Interviewer: The target is a GST N-terminal domain-containing protein from Agaricales.

Target sequence: MTQVIDFYDIPCKNEGVYWNPNTMKTRYTLNYKGLAFRTIWVEYPDIEATCRKLGVLPTSTKPDGSPLYTFPVIHDPNTGVSISESLHIAEYLDKTYPDTPRVIAPGTRALQAAFIDTLMSSKVTTLFQFLMPKAAYSFNKRSEDYFTRTRQEFFGVSIEDMYPRGEKVEEAFKKVEADFGVINGWLKEESEFIMGDKVSFADFALGGVLKVSKTLFGEDSLEWKRIAEWHNGRWGRFAKSLEKYEQIA

Starting binder: GALERVKRLIRKMMAFAEDELDPEDAAKFKAELAKIYKEVEESEDDSDDDDDKRKIAARIYRKLAKLFRKHAKDNGNYSFNIFFFFLFYNFFS

Backbone model:
């Protein structure tokens, strides 16, 4: 009998709300492959202890040289493996469950990693100025306080100071449109997905960006309606195409 | 090591500035980053152990944070701070 995979994610205060673009890459992957899983919800302050107990590797190094532990993380009771980092998780799942649809086609890993790095490092920075304080307010109190404190410590300013104000709001939103326009320009008009006609791991990264935007702005918001209609409605169609892979299970 | 990671981070910030700022502002910002990069290189020659290198790295990160905070305050735009954060963390990690 196949045991379900434990998938570790971060809860929001409102029931049924989830959006984290980092963990969404693994949620999309698990759903797309049709793998049985359950979500284990962990508040931000408990992430490091949870990772250490599971024995997973750190994903990065903090500025002071100490290890950084992050979600997503899975524990697969079928193999005894616990593993962190969304790309490594996707590779593990492709290898371990070869009868499921692949999310990283052979020979494409470097290109997908480069796409995701470009997207997350330079095409969402302005968008995330709008979303950072909304993210903080979506968490339970323990995680809100932790998130706000750690970001204030890093940035030296409050999260609220990062939100565009006055005339800067429309200027910043136009920059968001331009950034999405660059991504749109990389794709042929007829291409549904980044790799062409088949979804892949890179699409789940872009899907996570759209998921957090839709969820935190709100589906009925002016902001989400604008995003969804940009570039002949590409982003609305893209987000819609991935909804079937968003189950909590 | 710690100092090589700092040098790589500074190079990424220079590339980000070139992509995100108009040429005059990018040149000015890159000049500030180049001064800090040179400081790292000079410190690298003087340091023998990992504790010293980590302390130097921490000092340099504070200098970078001050530079980015001043730029953000002057321009009302926190893209550099968010990019700088991304180099250590994912945004919502």
């Amino acid at each position: 009998m196949t045991q379900v995979i434990d998938f570790y994610d971060i809860p929001c205060k409102n029931e049924g709300v989830y959006w984290n673009p980092n963990t969404m890459k693994t949620r999309y992957t698990l759903n797309y492959k049709g793998l049985a899983f359950r979500t284990i919800w962990v508040e931000y302050p408990d992430i490091e202890a949870t990772c250490r107990k599971l024995g997973v590797l750190p994903t990065s190094t903090k500025p002071d040289g100490s290890p950084l532990y992050t979600f997503p993380v899975i524990h697969d009771p079928n193999t005894g493996v616990s593993i962190s980092e969304s790309l490594h998780i996707a590779e593990y799942l492709d290898k371990t469950y070869p009868d499921t649809p692949r999310v990283i086609a052979p020979g494409t890993r470097a290109l997908q990693a480069a796409f995701i790095d470009t997207l997350m490092s330079s095409k969402v920075t302005t968008l995330f100025q709008f979303l950072m304080p909304k993210a903080a307010y979506s968490f339970n109190k323990r995680s809100e306080d932790y998130f706000t404190r750690t970001r204030q410590e890093f940035f030296g300013v409050s999260i609220e100071d990062m939100y565009p104000r006055g005339e800067k709001v429309e200027e910043a939103f136009k920059k968001v449109e331009a950034d999405f326009g660059v991504i749109n320009g990389w794709l042929k008009e007829e291409s549904e997905f980044i790799m062409g006609d088949k979804v892949s791991f890179a699409d789940f990264a872009l899907g996570g960006v759209l998921k957090v935007s839709k969820t935190l702005f709100g589906e009925d918001s002016l902001e989400w309606k604008r995003i969804a209609e940009w570039h002949n409605g590409r982003w609305g169609r893209f987000a819609k195409s991935l909804e079937k892979y968003e189950q909590i299970a | 090591g710690a100092l090589e990671r700092v040098k790589r981070l500074i190079r990424k910030m220079m590339a980000f500035a070139e992509d995100e700022l108009d040429p005059e502002d990018a040149a000015k910002f890159k000049a500030e980053l180049a001064k800090i990069y040179k400081e790292v290189e000079e410190s690298e020659d003087d340091s023998d152990d990992d504790d010293d290198k980590r302390k130097i790295a921490a000092r340099i990160y504070r200098k970078l944070a001050k530079l980015f905070r001043k730029h953000a305050k002057d321009n009302g735009n926190y893209s550099f701070n968010i990019f700088f954060f991304f180099l250590f963390y994912n945004f919502f990690s």

All structures and outcomes here are computed predictions, not measurements.

Would the binder mutation F83L likely compromise its hold on the target?

Designer: Unlikely; the hold is predicted to tighten. Leucine, in helix 4, rests against target Ser121 as phenylalanine does, so the ring seems unnecessary there. Elsewhere, binder Lys12 gains a salt bridge to target Asp117. This becomes the running best.

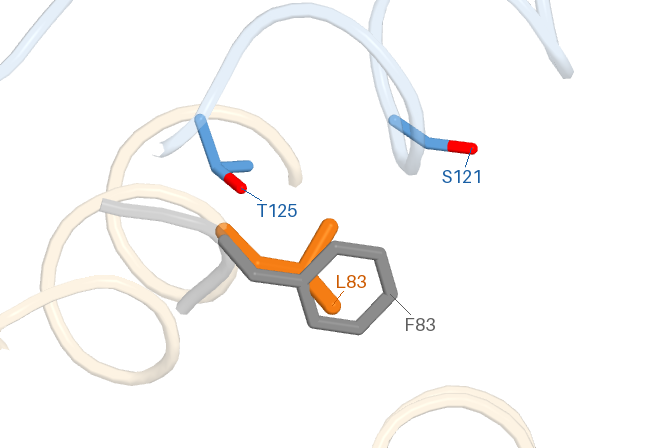
F83L beside target Ser121 and Thr125, with the old side chain gray, the new one orange and target residues blue. In every panel, a dashed line is a polar contact in that particular model; some don't hold up in repeat predictions, and the text doesn't count them.

Interviewer: Does Y78G help or hurt?

Designer: It hurts badly, by prediction. Tyr78, in binder helix 4, lies against target Gln129, Val157, Asp161 and Met162. With glycine, the binder cannot be placed reliably. Losing the ring probably removes an anchor, and glycine may also loosen the helix.

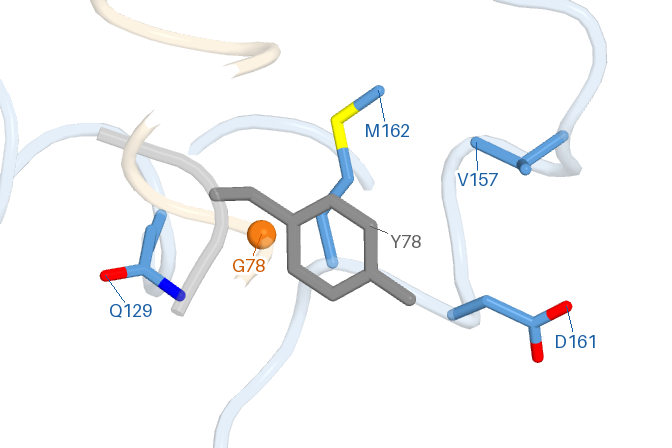
Y78G with target Gln129, Val157, Asp161 and Met162.

Interviewer: Should Y78I go into affinity maturation?

Designer: No; it seems to undermine predicted binding severely. Isoleucine still meets target Gln129, but loses the backbone hydrogen bond to it and the other three contacts. Being hydrophobic is apparently not enough without tyrosine's reach.

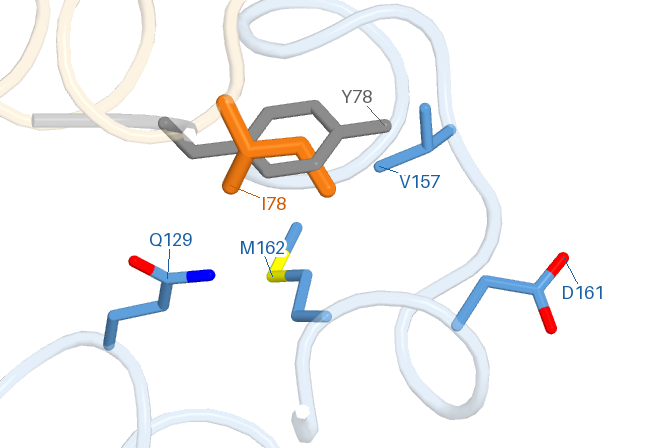
Y78I with target Gln129, Val157, Asp161 and Met162.

Interviewer: Might a variant with R5Q, I82M and F88L be expected to bind more poorly?

Designer: No; it is expected to bind better. In helix 4, Met82 keeps target Thr125 and Gln129 and trades Met162 for Phe128, Met132 and Phe155, a hydrophobic patch that may suit a longer, flexible chain. Binder Leu88 retains target Pro63 and Phe154 but loses Ser60 and Lys62, while Gln5, in binder helix 1, gives up arginine's hydrogen bonds to target Ser60 and Thr61. All three carry forward, with the credit undivided.

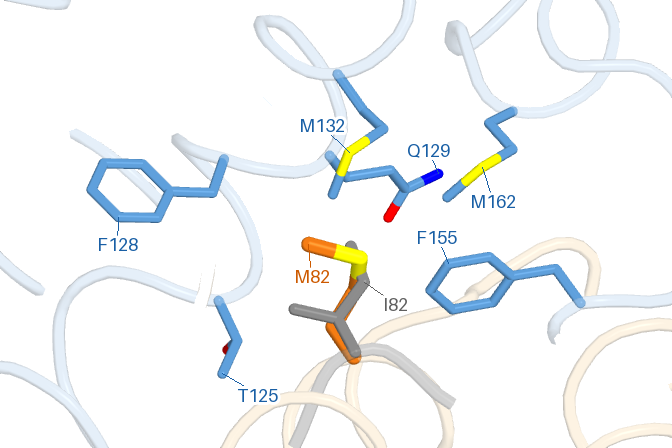
I82M among target Thr125, Phe128, Gln129, Met132, Phe155 and Met162.

Interviewer: Does L88M give the target a stronger partner than the running best?

Designer: No, a weaker one is predicted. Methionine touches target Pro63 but, in this model, misses Phe154. Leucine's branched shape may fit this spot better, and it stays.

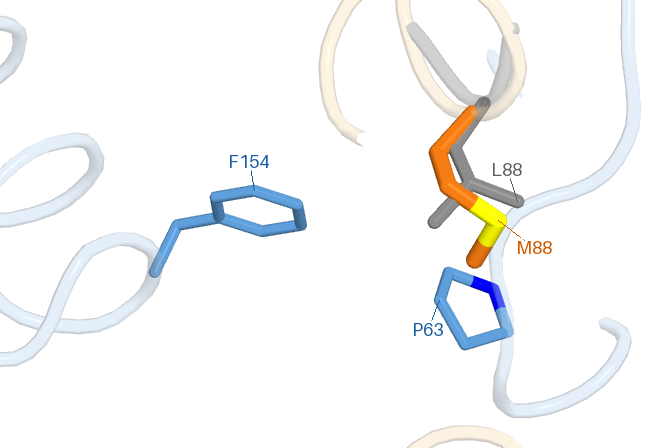
L88M beside target Pro63 and Phe154.

Interviewer: Would N81I, M82I and L88M together compromise the hold?

Designer: Yes, the modelled hold weakens. Ile81, in helix 4, adds target Phe154 to its contact with Phe155. However, binder Ile82 loses target Phe128 and Met132 while regaining Met162, and L88M is already unfavorable alone. The effect of N81I cannot be separated out.

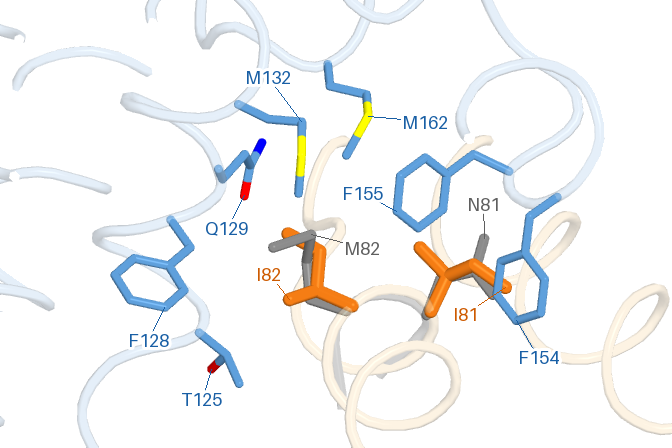
M82I and N81I near target Phe128, Met132, Phe154 and Phe155.

Interviewer: Do N77H, F86M and F92I help or hurt?

Designer: They are predicted to hurt greatly. Phe92, in the binder's tail, fills a pocket of target Trp19, Pro21, Phe128, Met132, Ala135 and Phe147. The smaller isoleucine loses Phe128, Met132 and Ala135. Binder Met86, in helix 4, swaps target Ser121 for Phe128, and binder loop position 77 only grazes target Gln129 either way. A poorly filled pocket is plausible, though this round does not isolate it.

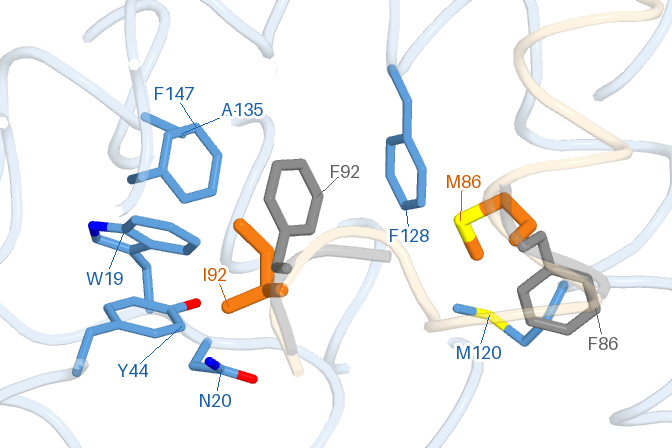
F92I and F86M with target Trp19, Met120, Phe128, Ala135 and Phe147.

Interviewer: Should S79N, N81I and F85Y go into affinity maturation?

Designer: Yes; together they seem to boost predicted binding. All lie in helix 4. Where serine hydrogen-bonds only to target Thr126, asparagine's amide also reaches Thr125 and Gln129. Binder Ile81 offers a nonpolar surface to target Phe154 as well as Phe155. Binder Tyr85 keeps the ring's packing and adds a hydrogen bond to target Arg151. Any of these could contribute, and all three join the running best.

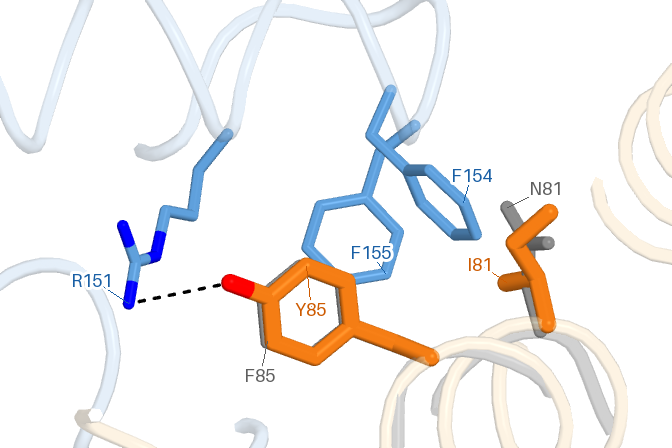
F85Y and N81I beside target Arg151, Phe154 and Phe155.

Interviewer: Might K35A, R62M and L88M make it bind more poorly?

Designer: Yes, poorer binding is expected. Binder positions 35 and 62, in helices 2 and 3, have no lasting target contact before or after. Binder Met88 here touches both target Pro63 and Phe154, as leucine does, so the contacts do not explain the decline, although it agrees with L88M alone.

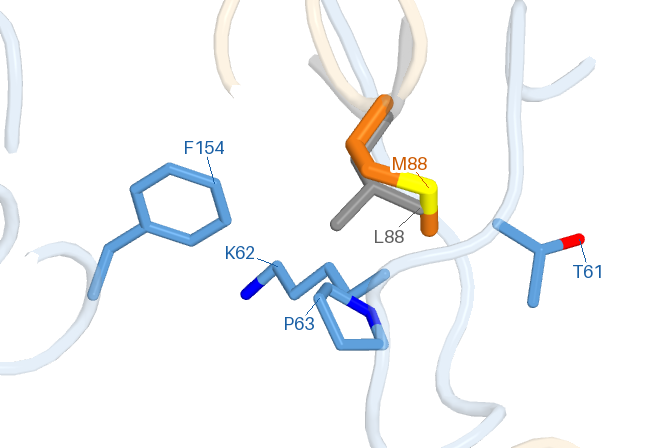
L88M with target Thr61, Lys62, Pro63 and Phe154.

Interviewer: Do M82I, F91L and F92H give the target a stronger partner?

Designer: No, a weaker one, as modelled, and the binder shifts position. Its His92 leaves the hydrophobic pocket and only brushes target Thr59 and Glu85. Leu91, also in the tail, keeps target Met120 but exchanges Asn22, Val124 and Phe128 for Asp117. Binder Ile82 loses target Met132 and Phe155. This round alone cannot apportion the blame.

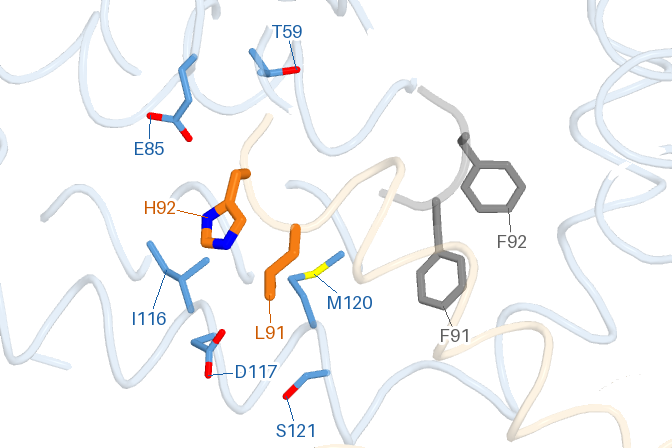
F92H and F91L near target Thr59, Glu85, Asp117 and Met120, with the old binder laid onto the new pose.

Interviewer: Would F92G likely compromise the hold?

Designer: Yes, a looser hold is predicted. Glycine has no side chain for the pocket, and the backbone hydrogen bonds to target Asn20 and Tyr44 fade to glancing contacts. The ring probably both supplies packing and steadies the tail.

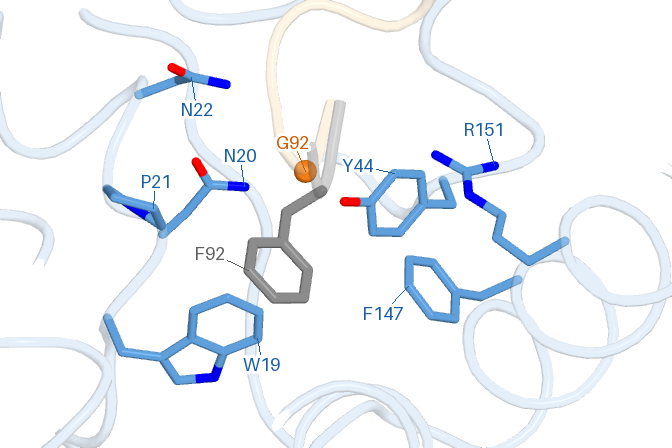
F92G with target Trp19, Asn20, Pro21, Tyr44 and Phe147.

Interviewer: Does Y78P help or hurt?

Designer: It hurts heavily in the prediction. Proline touches target Gln129 but loses the backbone hydrogen bond, along with Val157 and Met162, and neighboring binder Asn79 lets go of target Thr125. As with glycine and isoleucine, the missing ring is a likely cause; proline may also distort the helix.

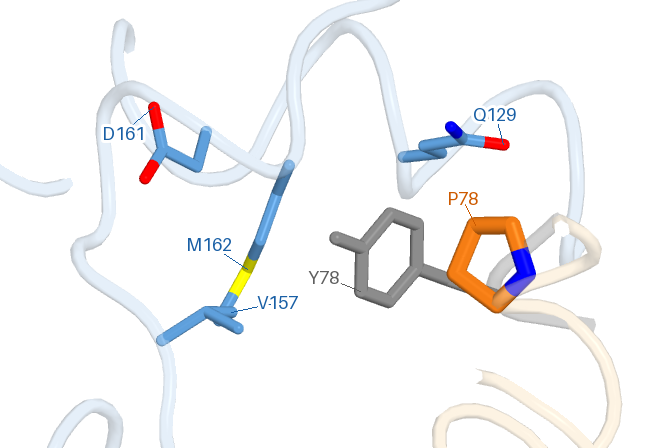
Y78P with target Gln129, Val157, Asp161 and Met162.

Interviewer: Should D19E, M82I and F92H go into affinity maturation?

Designer: No; they seem to undermine computed binding. Glu19, in binder helix 1, forms a salt bridge to target Lys123 that the shorter aspartate lacks. But the pose moves, binder His92 abandons the pocket for target Thr59, and binder Ile82 again loses target Met132 and Phe155. The new charge pair apparently cannot compensate.

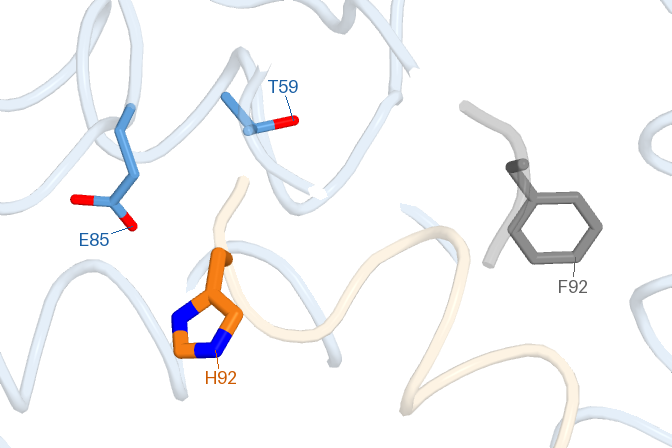
F92H near target Thr59 and Glu85, with the old binder laid onto the new pose.

Interviewer: Might the R62M, F91L and F92H variant bind more poorly?

Designer: No; predicted binding is similar, so the running best stands. The tail loses its aromatic packing, with Leu91 moving to target Asp117 and binder His92 to target Thr59. Binder Met62 merely skims target Pro63. New contacts, including binder Tyr85 with target Met132 and binder Phe86 with target Val124, may offset the loss. The same tail fares worse alongside M82I, which suggests that Met82 matters.

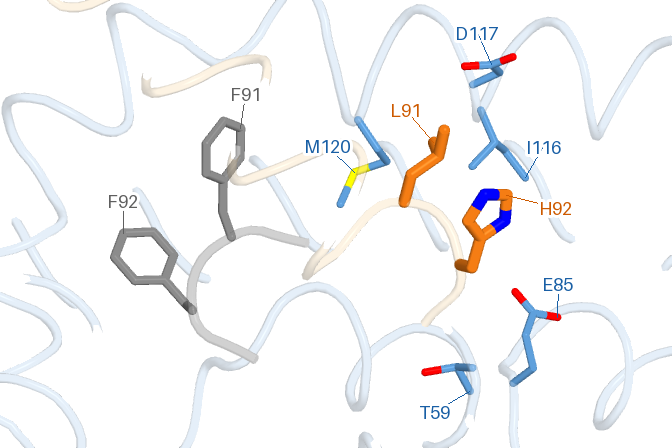
F92H and F91L near target Thr59, Glu85 and Asp117, with the old binder laid onto the new pose.

Interviewer: Do A65L, F91L and F92H make a stronger partner than the running best?

Designer: No, an equivalent one is predicted, and they are not kept. Leu65, in binder helix 3, reaches target Pro63 and Phe154, where alanine makes no stable contact. The tail again leaves its pocket, and binder Tyr78 loses target Val157, so gains and losses may cancel.

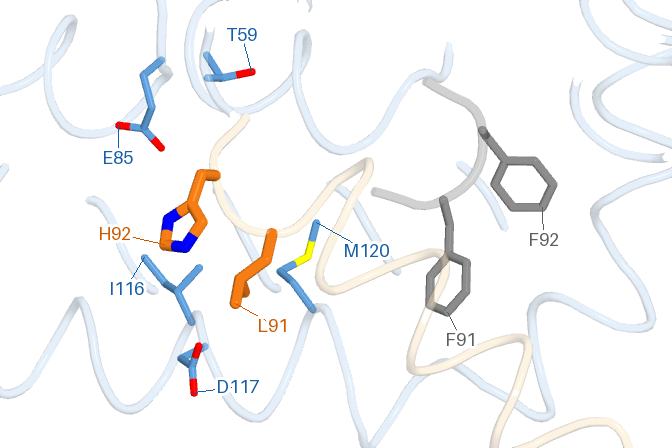
F92H and F91L near target Thr59, Asp117 and Met120, with the old binder laid onto the new pose.

Interviewer: Would Y85R, Y89F and F92W likely compromise the hold?

Designer: Yes, severely, by prediction. No dependable pose emerges, so the new contacts are unknown. Arginine at binder position 85 might repel target Arg151, tyrosine's hydrogen-bond partner, and tryptophan might overfill the Phe92 pocket. Y89F removes a hydroxyl from a helix 4 ring lying against target Pro63, Leu68 and Phe154. None can be singled out.

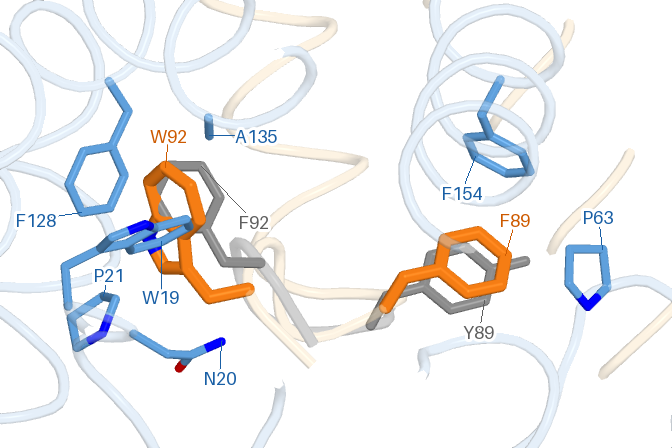
F92W and Y89F with target Trp19, Pro21, Pro63, Phe128 and Phe154.

Interviewer: Which design is best overall?

Designer: The one from round eight, carrying R5Q, S79N, N81I, I82M, F83L, F85Y and F88L. It is predicted to bind far better than the start, with a confidently modelled interface.

Final binder: GALEQVKRLIRKMMAFAEDELDPEDAAKFKAELAKIYKEVEESEDDSDDDDDKRKIAARIYRKLAKLFRKHAKDNGNYNFIMLFYFLLYNFFS

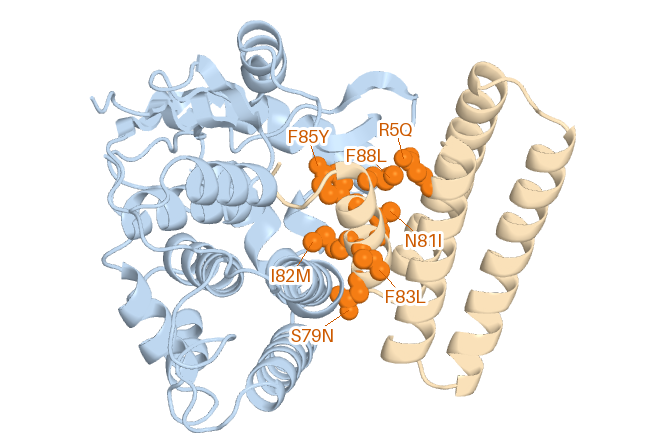
The final complex, with the target pale blue, the binder pale orange and side chains that differ from the start as orange spheres.

Interviewer: What does this target want from a binder?

Designer: The predictions favor a largely hydrophobic helix 4 with well-placed polar groups. They support tyrosine at binder position 78, reaching target Val157 and Met162; flexible methionine at 82, against target Phe128, Met132 and Phe155; and leucines at 83 and 88. Binder Asn79, Ile81 and Tyr85 are favored as a set, combining hydrogen bonds around target Thr125 and Arg151 with packing against target Phe154 and Phe155. In the tail, Phe92 suits the pocket by target Trp19, though Leu91 with His92 is tolerated in two variants that keep Met82.

The predictions argue against removing the ring at 78, methionine at 88 and glycine at 92, and against the tested combinations that restore isoleucine at 82 or put isoleucine or tryptophan at 92.